Designing a minibinder against a flagellar protein from Salisediminibacterium

Target sequence: MHPLTELFSVTKKLYDHVQQPLPKGEERDRYIEIIAELLQRREELIPQVGPPKTDQEERIARTLLDYNRKLTDRLTVVMREVGQDLNQIRKKKSTGKQYENPYTSRTQDGVFFDSKK

Starting binder sequence: DSDDLFELYRKYARRYEILRERMEKAKDPYDKFLYLLSLQNIQFQLIAIKLLIYYYAINDDDDDDDDIEKFLQ

Backbone model:
Amino acid sequence: MHPLTELFSVTKKLYDHVQQPLPKGEERDRYIEIIAELLQRREELIPQVGPPKTDQEERIARTLLDYNRKLTDRLTVVMREVGQDLNQIRKKKSTGKQYENPYTSRTQDGVFFDSKK
Amino acid sequence: DSDDLFELYRKYARRYEILRERMEKAKDPYDKFLYLLSLQNIQFQLIAIKLLIYYYAINDDDDDDDDIEKFLQ
């Protein structure tokens, strides 16, 4: 099996997955788990990719890099949205637990992704 | 479950630092390029693991909240 072709396939599969909207409820953890599984497959494949030897392999590699850039952009957005959604759920749970303490509850929305940038 | 995710996070965080050092020392541009791809990929792995930990923490209202929150910062 050719590592470059397999890496391209996994990268495309991950990109197609994150094009789907973020689900609600219990399916949310499975959505994130699939992202983690595909990222683990990519991590295993990347070191196995040797230098392109043919013009065709060079073209596949360049297409993969374009997909990787698109994937990176999309993942940044999706991960931010998931973090914001989870932080809102935590904020509501903390507020409902307390006697409506307006601003002593901690919010993690944005901080997680801001440190990423 | 949750302990497994914390251990997985620490494993990838350690791996990130190792690969970052290798990338800085690499002379071959192709090797450096592969390290950069791996480092970028690990950053998303770490985020995904953090989100799973956070998701499981809010579904469980036990004593872990402060420790989980510190970890996620």

The target is a flagellar protein from Salisediminibacterium, or possibly one domain of it. The site is mostly helical. Nonpolar target residues, including Ile32, Leu39, Ile46, Leu75, Met79 and Leu86, lie among charged ones such as Arg28, Arg42, Glu43 and Arg90, with a loop from Val49 to Pro52 at one end. The 73-residue binder meets this surface mainly through its second helix.

Nothing here is measured in a lab: every structure and every outcome is a computed prediction. Each step makes replacements in the binder and is compared with the baseline, the best design so far.

Step 1. Is the interaction with the target likely to be reinforced by glutamine in place of Asn41, methionine in place of Gln45 and valine in place of Tyr56?

Prediction: No, likely left as is. On helix 2, Gln41 keeps the hydrogen bonds to target Arg42 and the Leu39 backbone, and Met45 still rests against Leu39. Val56 gives up hydrogen bonds to target Asp29 and Glu33, a loss that new contacts in the shifted pose may offset. The baseline stays.

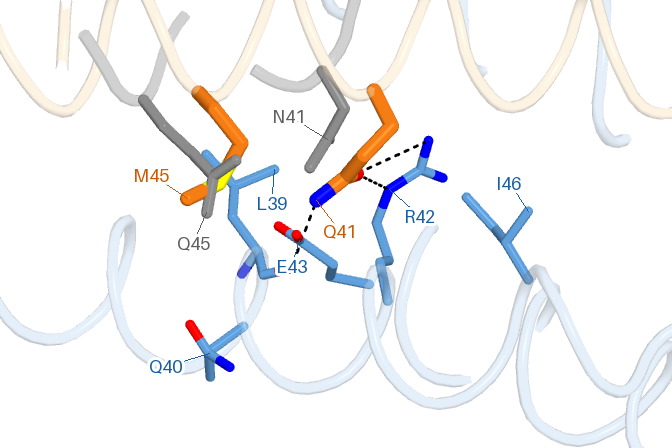
Glutamine in place of Asn41 and methionine in place of Gln45 near target Leu39, Arg42 and Ile46, with old side chains gray, new ones orange and target residues blue. Only one of the repeated predictions is pictured each time, with dashes for its possible hydrogen bonds; the text follows the consensus of the predictions, so the two can differ.

Step 2. Does the variant with asparagine in place of Tyr30 hold on to the target more tightly?

Prediction: Seemingly not; its predicted grip loosens greatly. Tyr30, on helix 2, hydrogen-bonds to the backbone of target Val49 and Gly50 and lies against Gly50 and Pro51. Asparagine keeps only the Pro51 contact, and the binder shifts. It probably lacks the reach and broad surface to hold this loop, so Tyr30 stays.

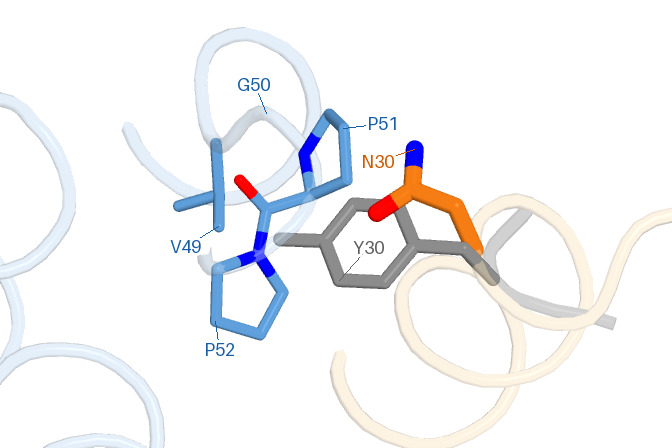
Asparagine in place of Tyr30, beside target Val49, Gly50, Pro51 and Pro52.

Step 3. How does alanine in place of Ser38 affect the binder's affinity for the target?

Prediction: Computed affinity decreases sharply, and serine is kept. Either side chain at this helix 2 position only grazes target Ile46. The pose moves, and binder Leu52, Tyr54 and Tyr55 each lose a contact, but the local contacts do not explain so large a drop.

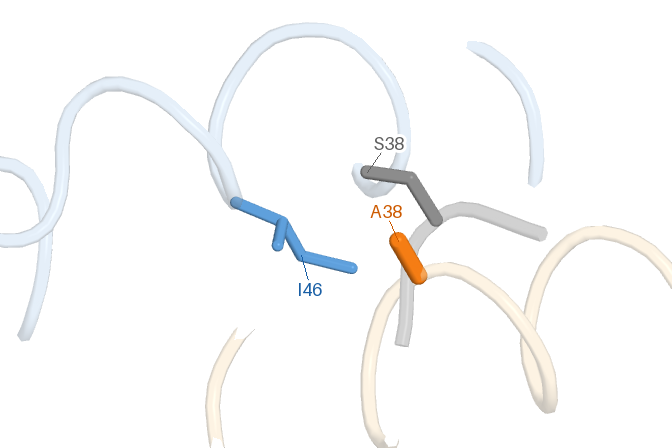
Alanine in place of Ser38, near target Ile46.

Step 4. Can a variant with methionine in place of Ile42, phenylalanine in place of Leu51 and arginine in place of Glu69 out-bind the baseline?

Prediction: No, it is expected to fall far short and is set aside. In the baseline, Ile42 brushes target Glu43, Leu51 sits against target Ile32, Met79 and Val82, and Glu69 on helix 3 forms a salt bridge with target Arg90. The variant cannot be placed reliably. Crowding by the ring or repulsion between arginines is plausible, but neither is isolated.

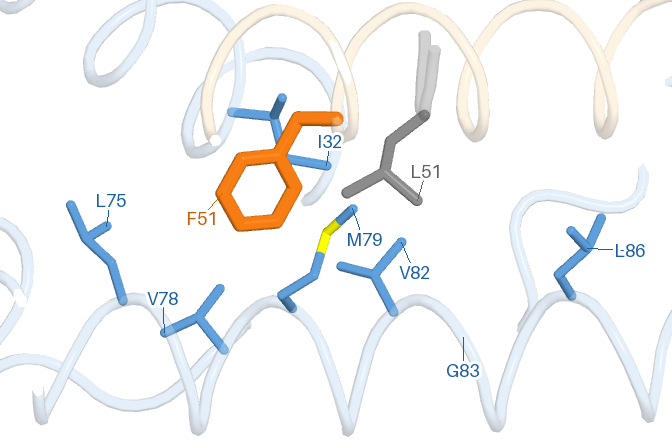
Phenylalanine in place of Leu51, with target Ile32, Met79 and Val82.

Step 5. Is the interaction likely to be reinforced by methionine in place of Leu51?

Prediction: Yes, likely reinforced. Methionine keeps leucine's contacts with target Ile32, Met79 and Val82 and also reaches Val78. As the pose adjusts, binder Lys50 and Tyr54 meet Met79, although some other contacts lapse. A longer, flexible chain probably fits this nonpolar patch better. Met51 joins the baseline.

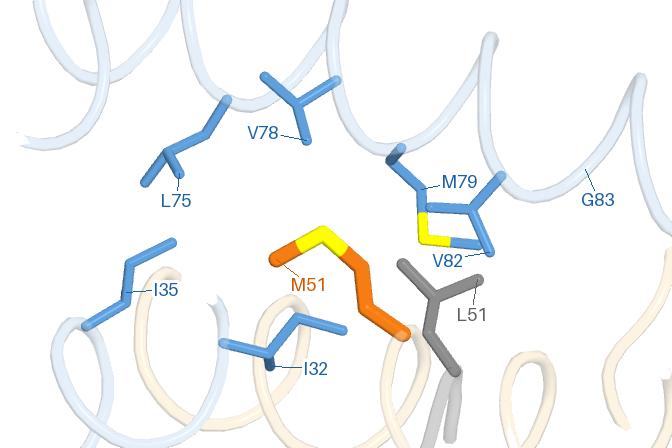
Methionine in place of Leu51, among target Ile32, Val78, Met79 and Val82.

Step 6. Does the variant with arginine in place of Asp64 hold on more tightly?

Prediction: Seemingly not; its modelled grip stays similar. Neither residue at this binder loop position makes lasting contact with the target, which may be why reversing the charge matters little. Asp64 remains.

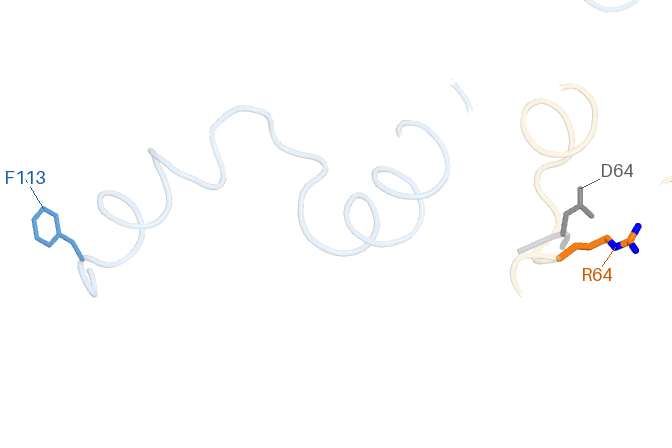
Arginine in place of Asp64, with target Phe113.

Step 7. What happens to affinity with isoleucine in place of Leu34, valine in place of Leu37 and isoleucine in place of Phe44?

Prediction: Computed affinity decreases greatly, so the baseline stands. Along helix 2, Leu34 skims target Ile46, Pro47 and Val49, Leu37 leans on target Ile46, and Phe44 covers target Leu39, Asn68, Leu71, Thr72 and Leu75. No dependable pose emerges for the variant. All three new residues branch near the backbone, which may strain the helix, but their effects cannot be separated.

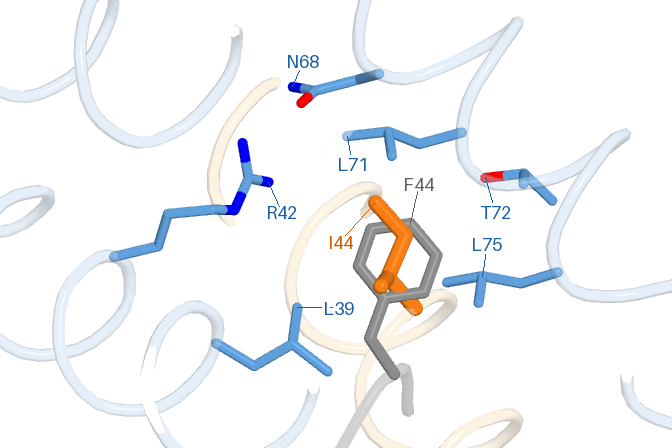
Isoleucine in place of Phe44, with target Leu39, Arg42, Thr72 and Leu75.

Step 8. Can a variant with valine in place of Arg15, arginine in place of Leu34 and valine in place of Ile68 out-bind the baseline?

Prediction: No, it is predicted to tie and is not kept. Helix 1 loses Arg15's salt bridge to target Glu43, while binder Tyr12 gains a hydrogen bond there. Arg34 trades leucine's faint contacts for a hydrogen bond to the target's Pro47 backbone, and Val68 on helix 3 loses a light touch on target Leu86. Gains and losses may cancel.

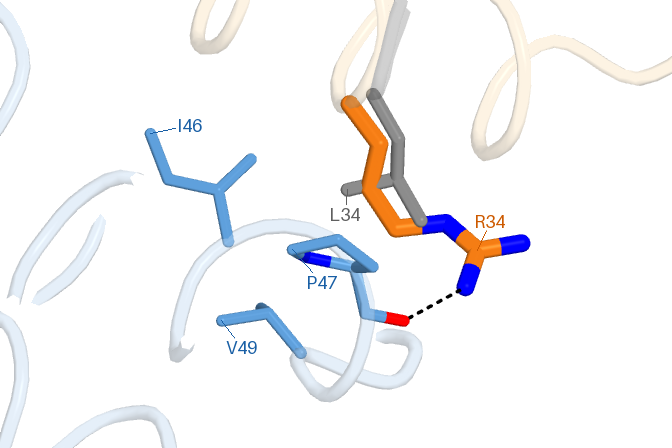
Arginine in place of Leu34, near target Ile46, Pro47 and Val49.

Step 9. Is the interaction likely to be reinforced by isoleucine in place of Ala48?

Prediction: No, likely undermined. Ala48, on helix 2, scarcely reaches target Ile32, Ile35 and Leu39. Isoleucine does settle against Ile35, but binder Tyr55 moves from target Asp29 to Ile32, and binder Ile58 leaves target Asp85. Its branched shape may fit awkwardly here. The baseline is unchanged.

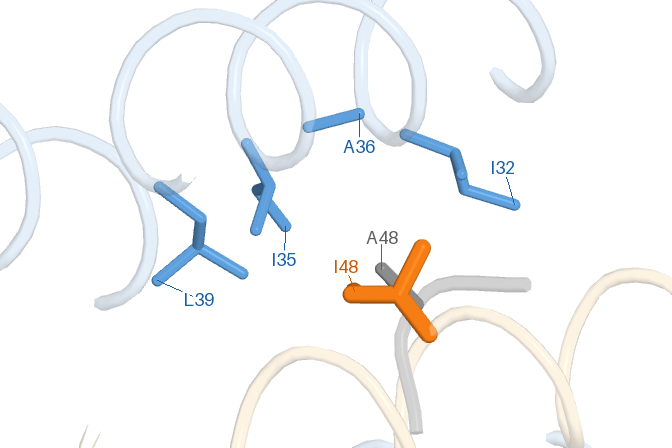
Isoleucine in place of Ala48, facing target Ile32, Ile35, Ala36 and Leu39.

Step 10. Does the variant with aspartate in place of Phe44, leucine in place of Ala48 and glutamine in place of Tyr55 hold on more tightly?

Prediction: Seemingly yes; its modelled grip tightens. Asp44 retains the ring's contacts with target Leu39, Thr72 and Leu75, loses Asn68 and Leu71, and adds a salt bridge to Arg42 and a hydrogen bond to Thr72. These polar partners probably make a charge acceptable amid the leucines. Leu48 rests on target Ala36 and Leu39, where alanine made little contact. Gln55 stays against target Arg28, now with a hydrogen bond, and exchanges Asp29 for Ile32. All three enter the baseline and share the credit.

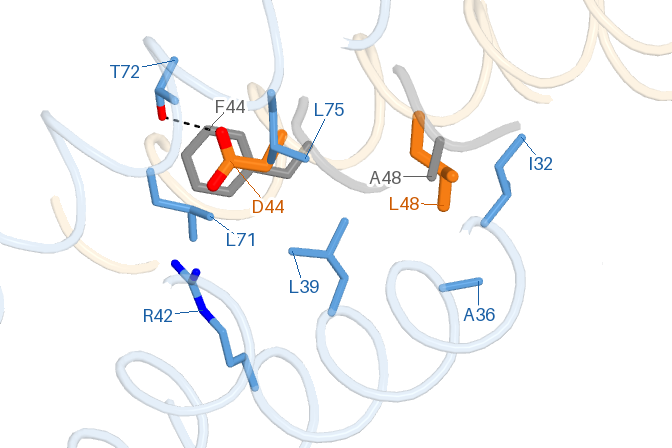
Aspartate in place of Phe44 and leucine in place of Ala48, with target Ala36, Leu39, Arg42 and Thr72.

Step 11. How does serine in place of Asp64 affect affinity?

Prediction: There is no discernible effect on computed affinity. Neither loop residue engages the target steadily. Elsewhere, binder Asp61 gains a salt bridge to target Lys93 while binder Glu69 loses its bridge to target Arg90, perhaps an even trade. Asp64 stays.

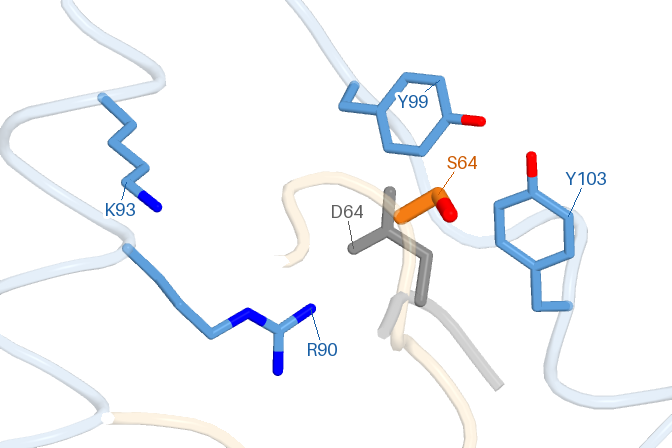
Serine in place of Asp64, with target Arg90, Lys93, Tyr99 and Tyr103.

Step 12. Can the variant with serine in place of Asp65 out-bind the baseline?

Prediction: No, a tie is expected. Asp65 has no settled partner on the target, and serine only brushes target Arg90. This loop side chain appears to contribute little, and the replacement is dropped.

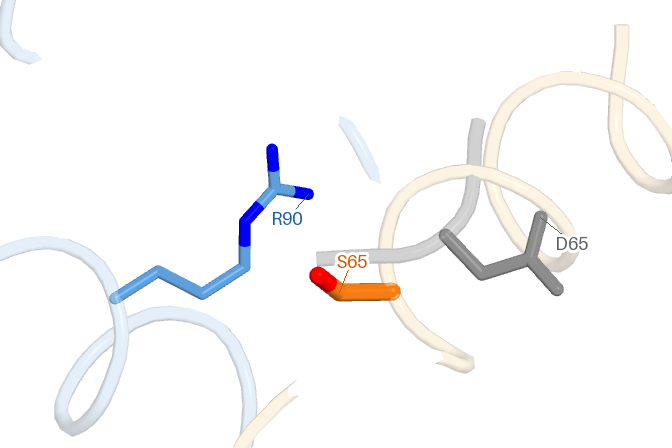
Serine in place of Asp65, near target Arg90.

Step 13. Is the interaction likely to be reinforced by lysine in place of Arg15?

Prediction: No, likely left as is. Both residues offer a positive charge from helix 1 and form a salt bridge with target Glu43, so they probably do the same job. Arg15 is retained.

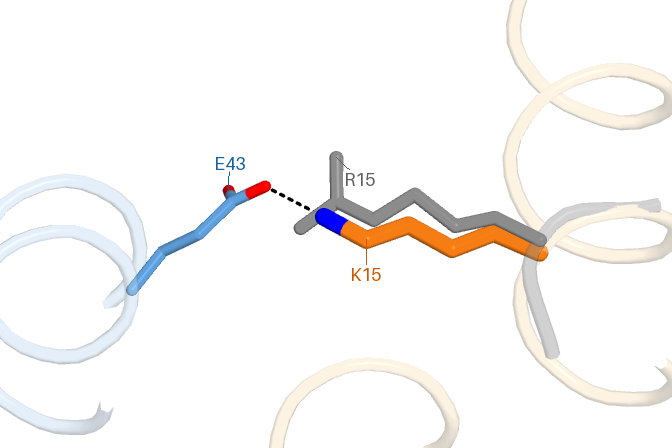
Lysine in place of Arg15, beside target Glu43.

Step 14. Does the variant with leucine in place of Ser38 hold on more tightly?

Prediction: Seemingly not; its predicted grip stays similar. Leucine makes fuller contact with target Ile46 than serine does, but binder Tyr30 loses its hydrogen bond to target Gly50 and its contact with Pro52. The added nonpolar contact may merely compensate. Serine stays.

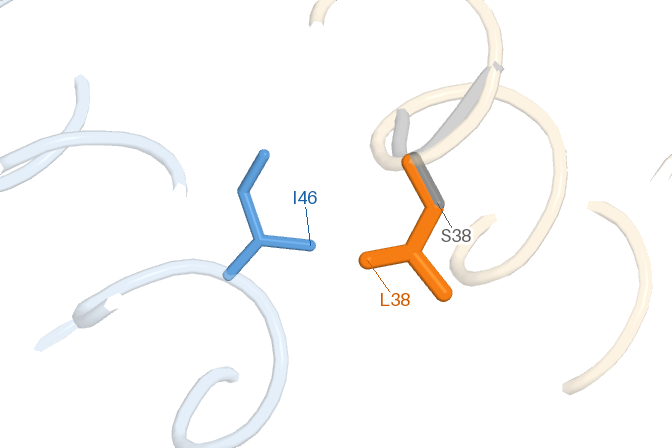
Leucine in place of Ser38, beside target Ile46.

Step 15. What does glutamate in place of Ser38 do to affinity?

Prediction: Computed affinity shows no discernible change, and the baseline holds. Like serine, glutamate hardly meets target Ile46. A salt bridge to target Glu43 lapses elsewhere, and one to Lys93 forms. Since both leucine and glutamate are tolerated, alanine's result on an earlier baseline does not establish a need for serine.

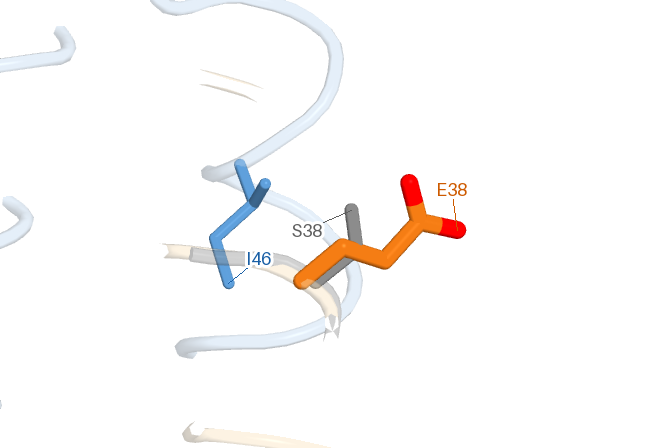
Glutamate in place of Ser38, near target Ile46.

Step 16. Can the variant with glutamine in place of Asn41 out-bind the baseline?

Prediction: No, it is modelled as a tie. The longer amide keeps the hydrogen bonds to target Arg42 and the Leu39 backbone, which probably explains the tolerance. It also touches target Glu43, while binder Arg15 loses its salt bridge there and binder Leu37 leaves target Ile46. Asn41 remains.

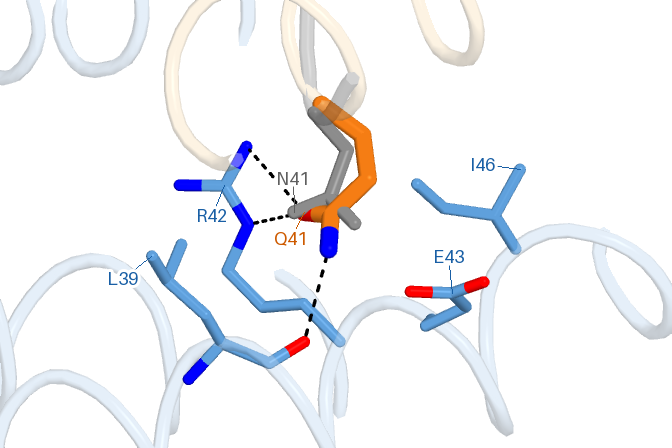
Glutamine in place of Asn41, with target Leu39, Arg42, Glu43 and Ile46.

Step 17. Is the interaction likely to be reinforced by glutamine in place of Asn41, phenylalanine in place of Tyr54 and serine in place of Asp65?

Prediction: No, likely left as is. On helix 2, Phe54 covers target Met79, Val82, Gly83 and Leu86 just as tyrosine does, suggesting the hydroxyl is dispensable. Gln41 adds a hydrogen bond to target Glu43 as binder Tyr12 and Arg15 let go of it, and Ser65 grazes target Arg90. None is carried forward.

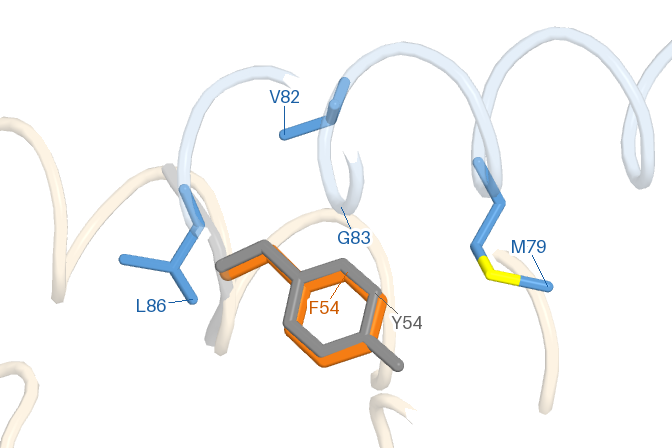
Phenylalanine in place of Tyr54, with target Met79, Val82, Gly83 and Leu86.

Step 18. Does the variant with glutamine in place of Leu48 hold on more tightly?

Prediction: Seemingly not; its computed grip loosens. Glutamine keeps the contacts with target Ala36 and Leu39 and adds Ile35, but its amide gains no hydrogen bond to this nonpolar patch, so burying it is probably costly. The binder also shifts, losing bonds to target Glu43 and Gly50. Leu48 stays.

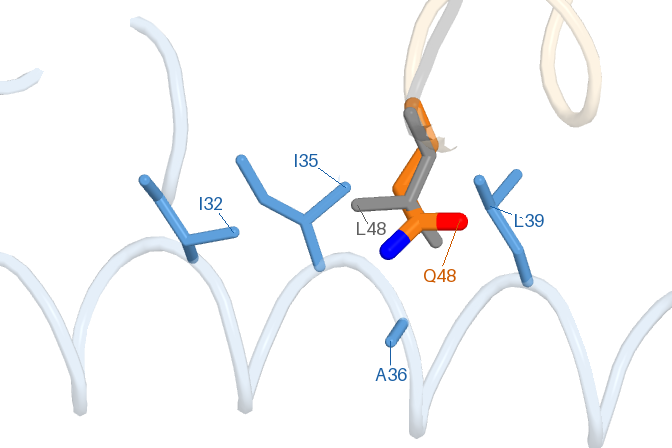
Glutamine in place of Leu48, facing target Ile32, Ile35, Ala36 and Leu39.

Step 19. How is affinity affected by lysine in place of the binder's Gln40, valine in place of Ile47 and valine in place of Ile58?

Prediction: Computed affinity decreases steeply, and all three helix 2 replacements are discarded. Lys40 loses glutamine's hydrogen bond to target Asn68. Position 47 moves from target Leu75 and Met79 to Ile46, and position 58 loses target Asp85, Leu86 and Ile89. The helix appears displaced along the site, though no single replacement can be blamed.

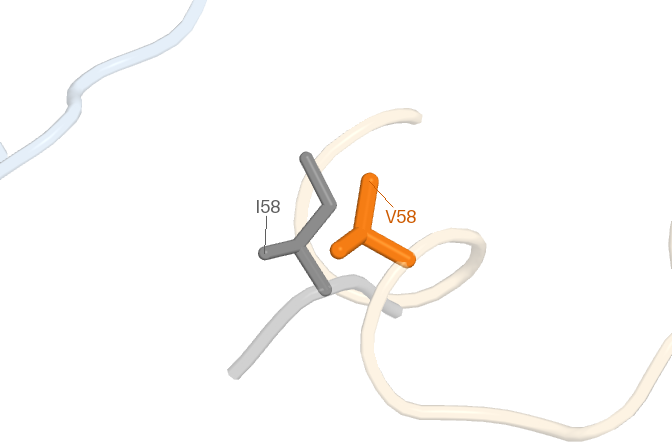
Valine in place of Ile58, with the old binder laid onto the new pose and no target residue close enough to draw.

The best design overall comes from step 10 and is predicted to bind better than the start. It carries aspartate in place of Phe44, leucine in place of Ala48, methionine in place of Leu51 and glutamine in place of Tyr55.

Final binder sequence: DSDDLFELYRKYARRYEILRERMEKAKDPYDKFLYLLSLQNIQDQLILIKMLIYQYAINDDDDDDDDIEKFLQ

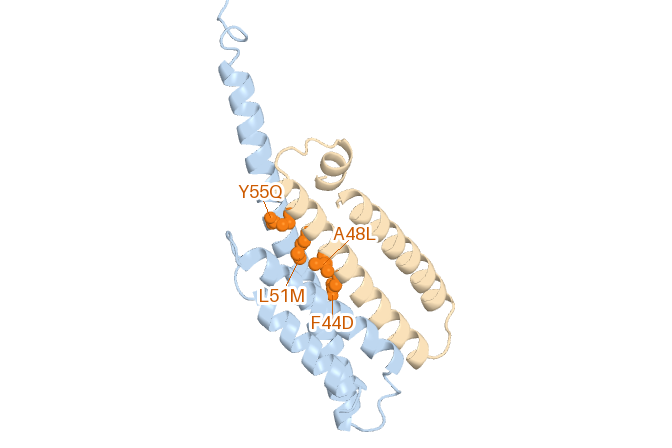
The whole final complex, with the target pale blue, the binder pale orange and side chains that differ from the start as orange spheres.

For this target, the predictions favor a long helix that matches nonpolar patches and supplies partners for the polar groups between them. The clearest single gain is flexible methionine at binder position 51, against target Val78 and Met79. Aspartate at 44 facing target Arg42 and Thr72, leucine at 48 against target Ala36 and Leu39, and glutamine at 55 beside target Arg28 are favored as a set.

They also favor keeping tyrosine at 30 against the target loop, an amide at 41 for target Arg42, and an aromatic ring at 54. Binder Leu37, Gln40, Ile47, Ile58 and Glu69 seem worth preserving, although each is changed only in combination. Binder position 15 and loop positions 64 and 65 tolerate the replacements tried without predicted gain.

The predictions argue against asparagine at 30, isoleucine or glutamine at 48, and, for unclear reasons, alanine at 38. They also disfavor introducing several valines or isoleucines along the contact face at once, and the combination that puts phenylalanine at 51 and arginine opposite target Arg90.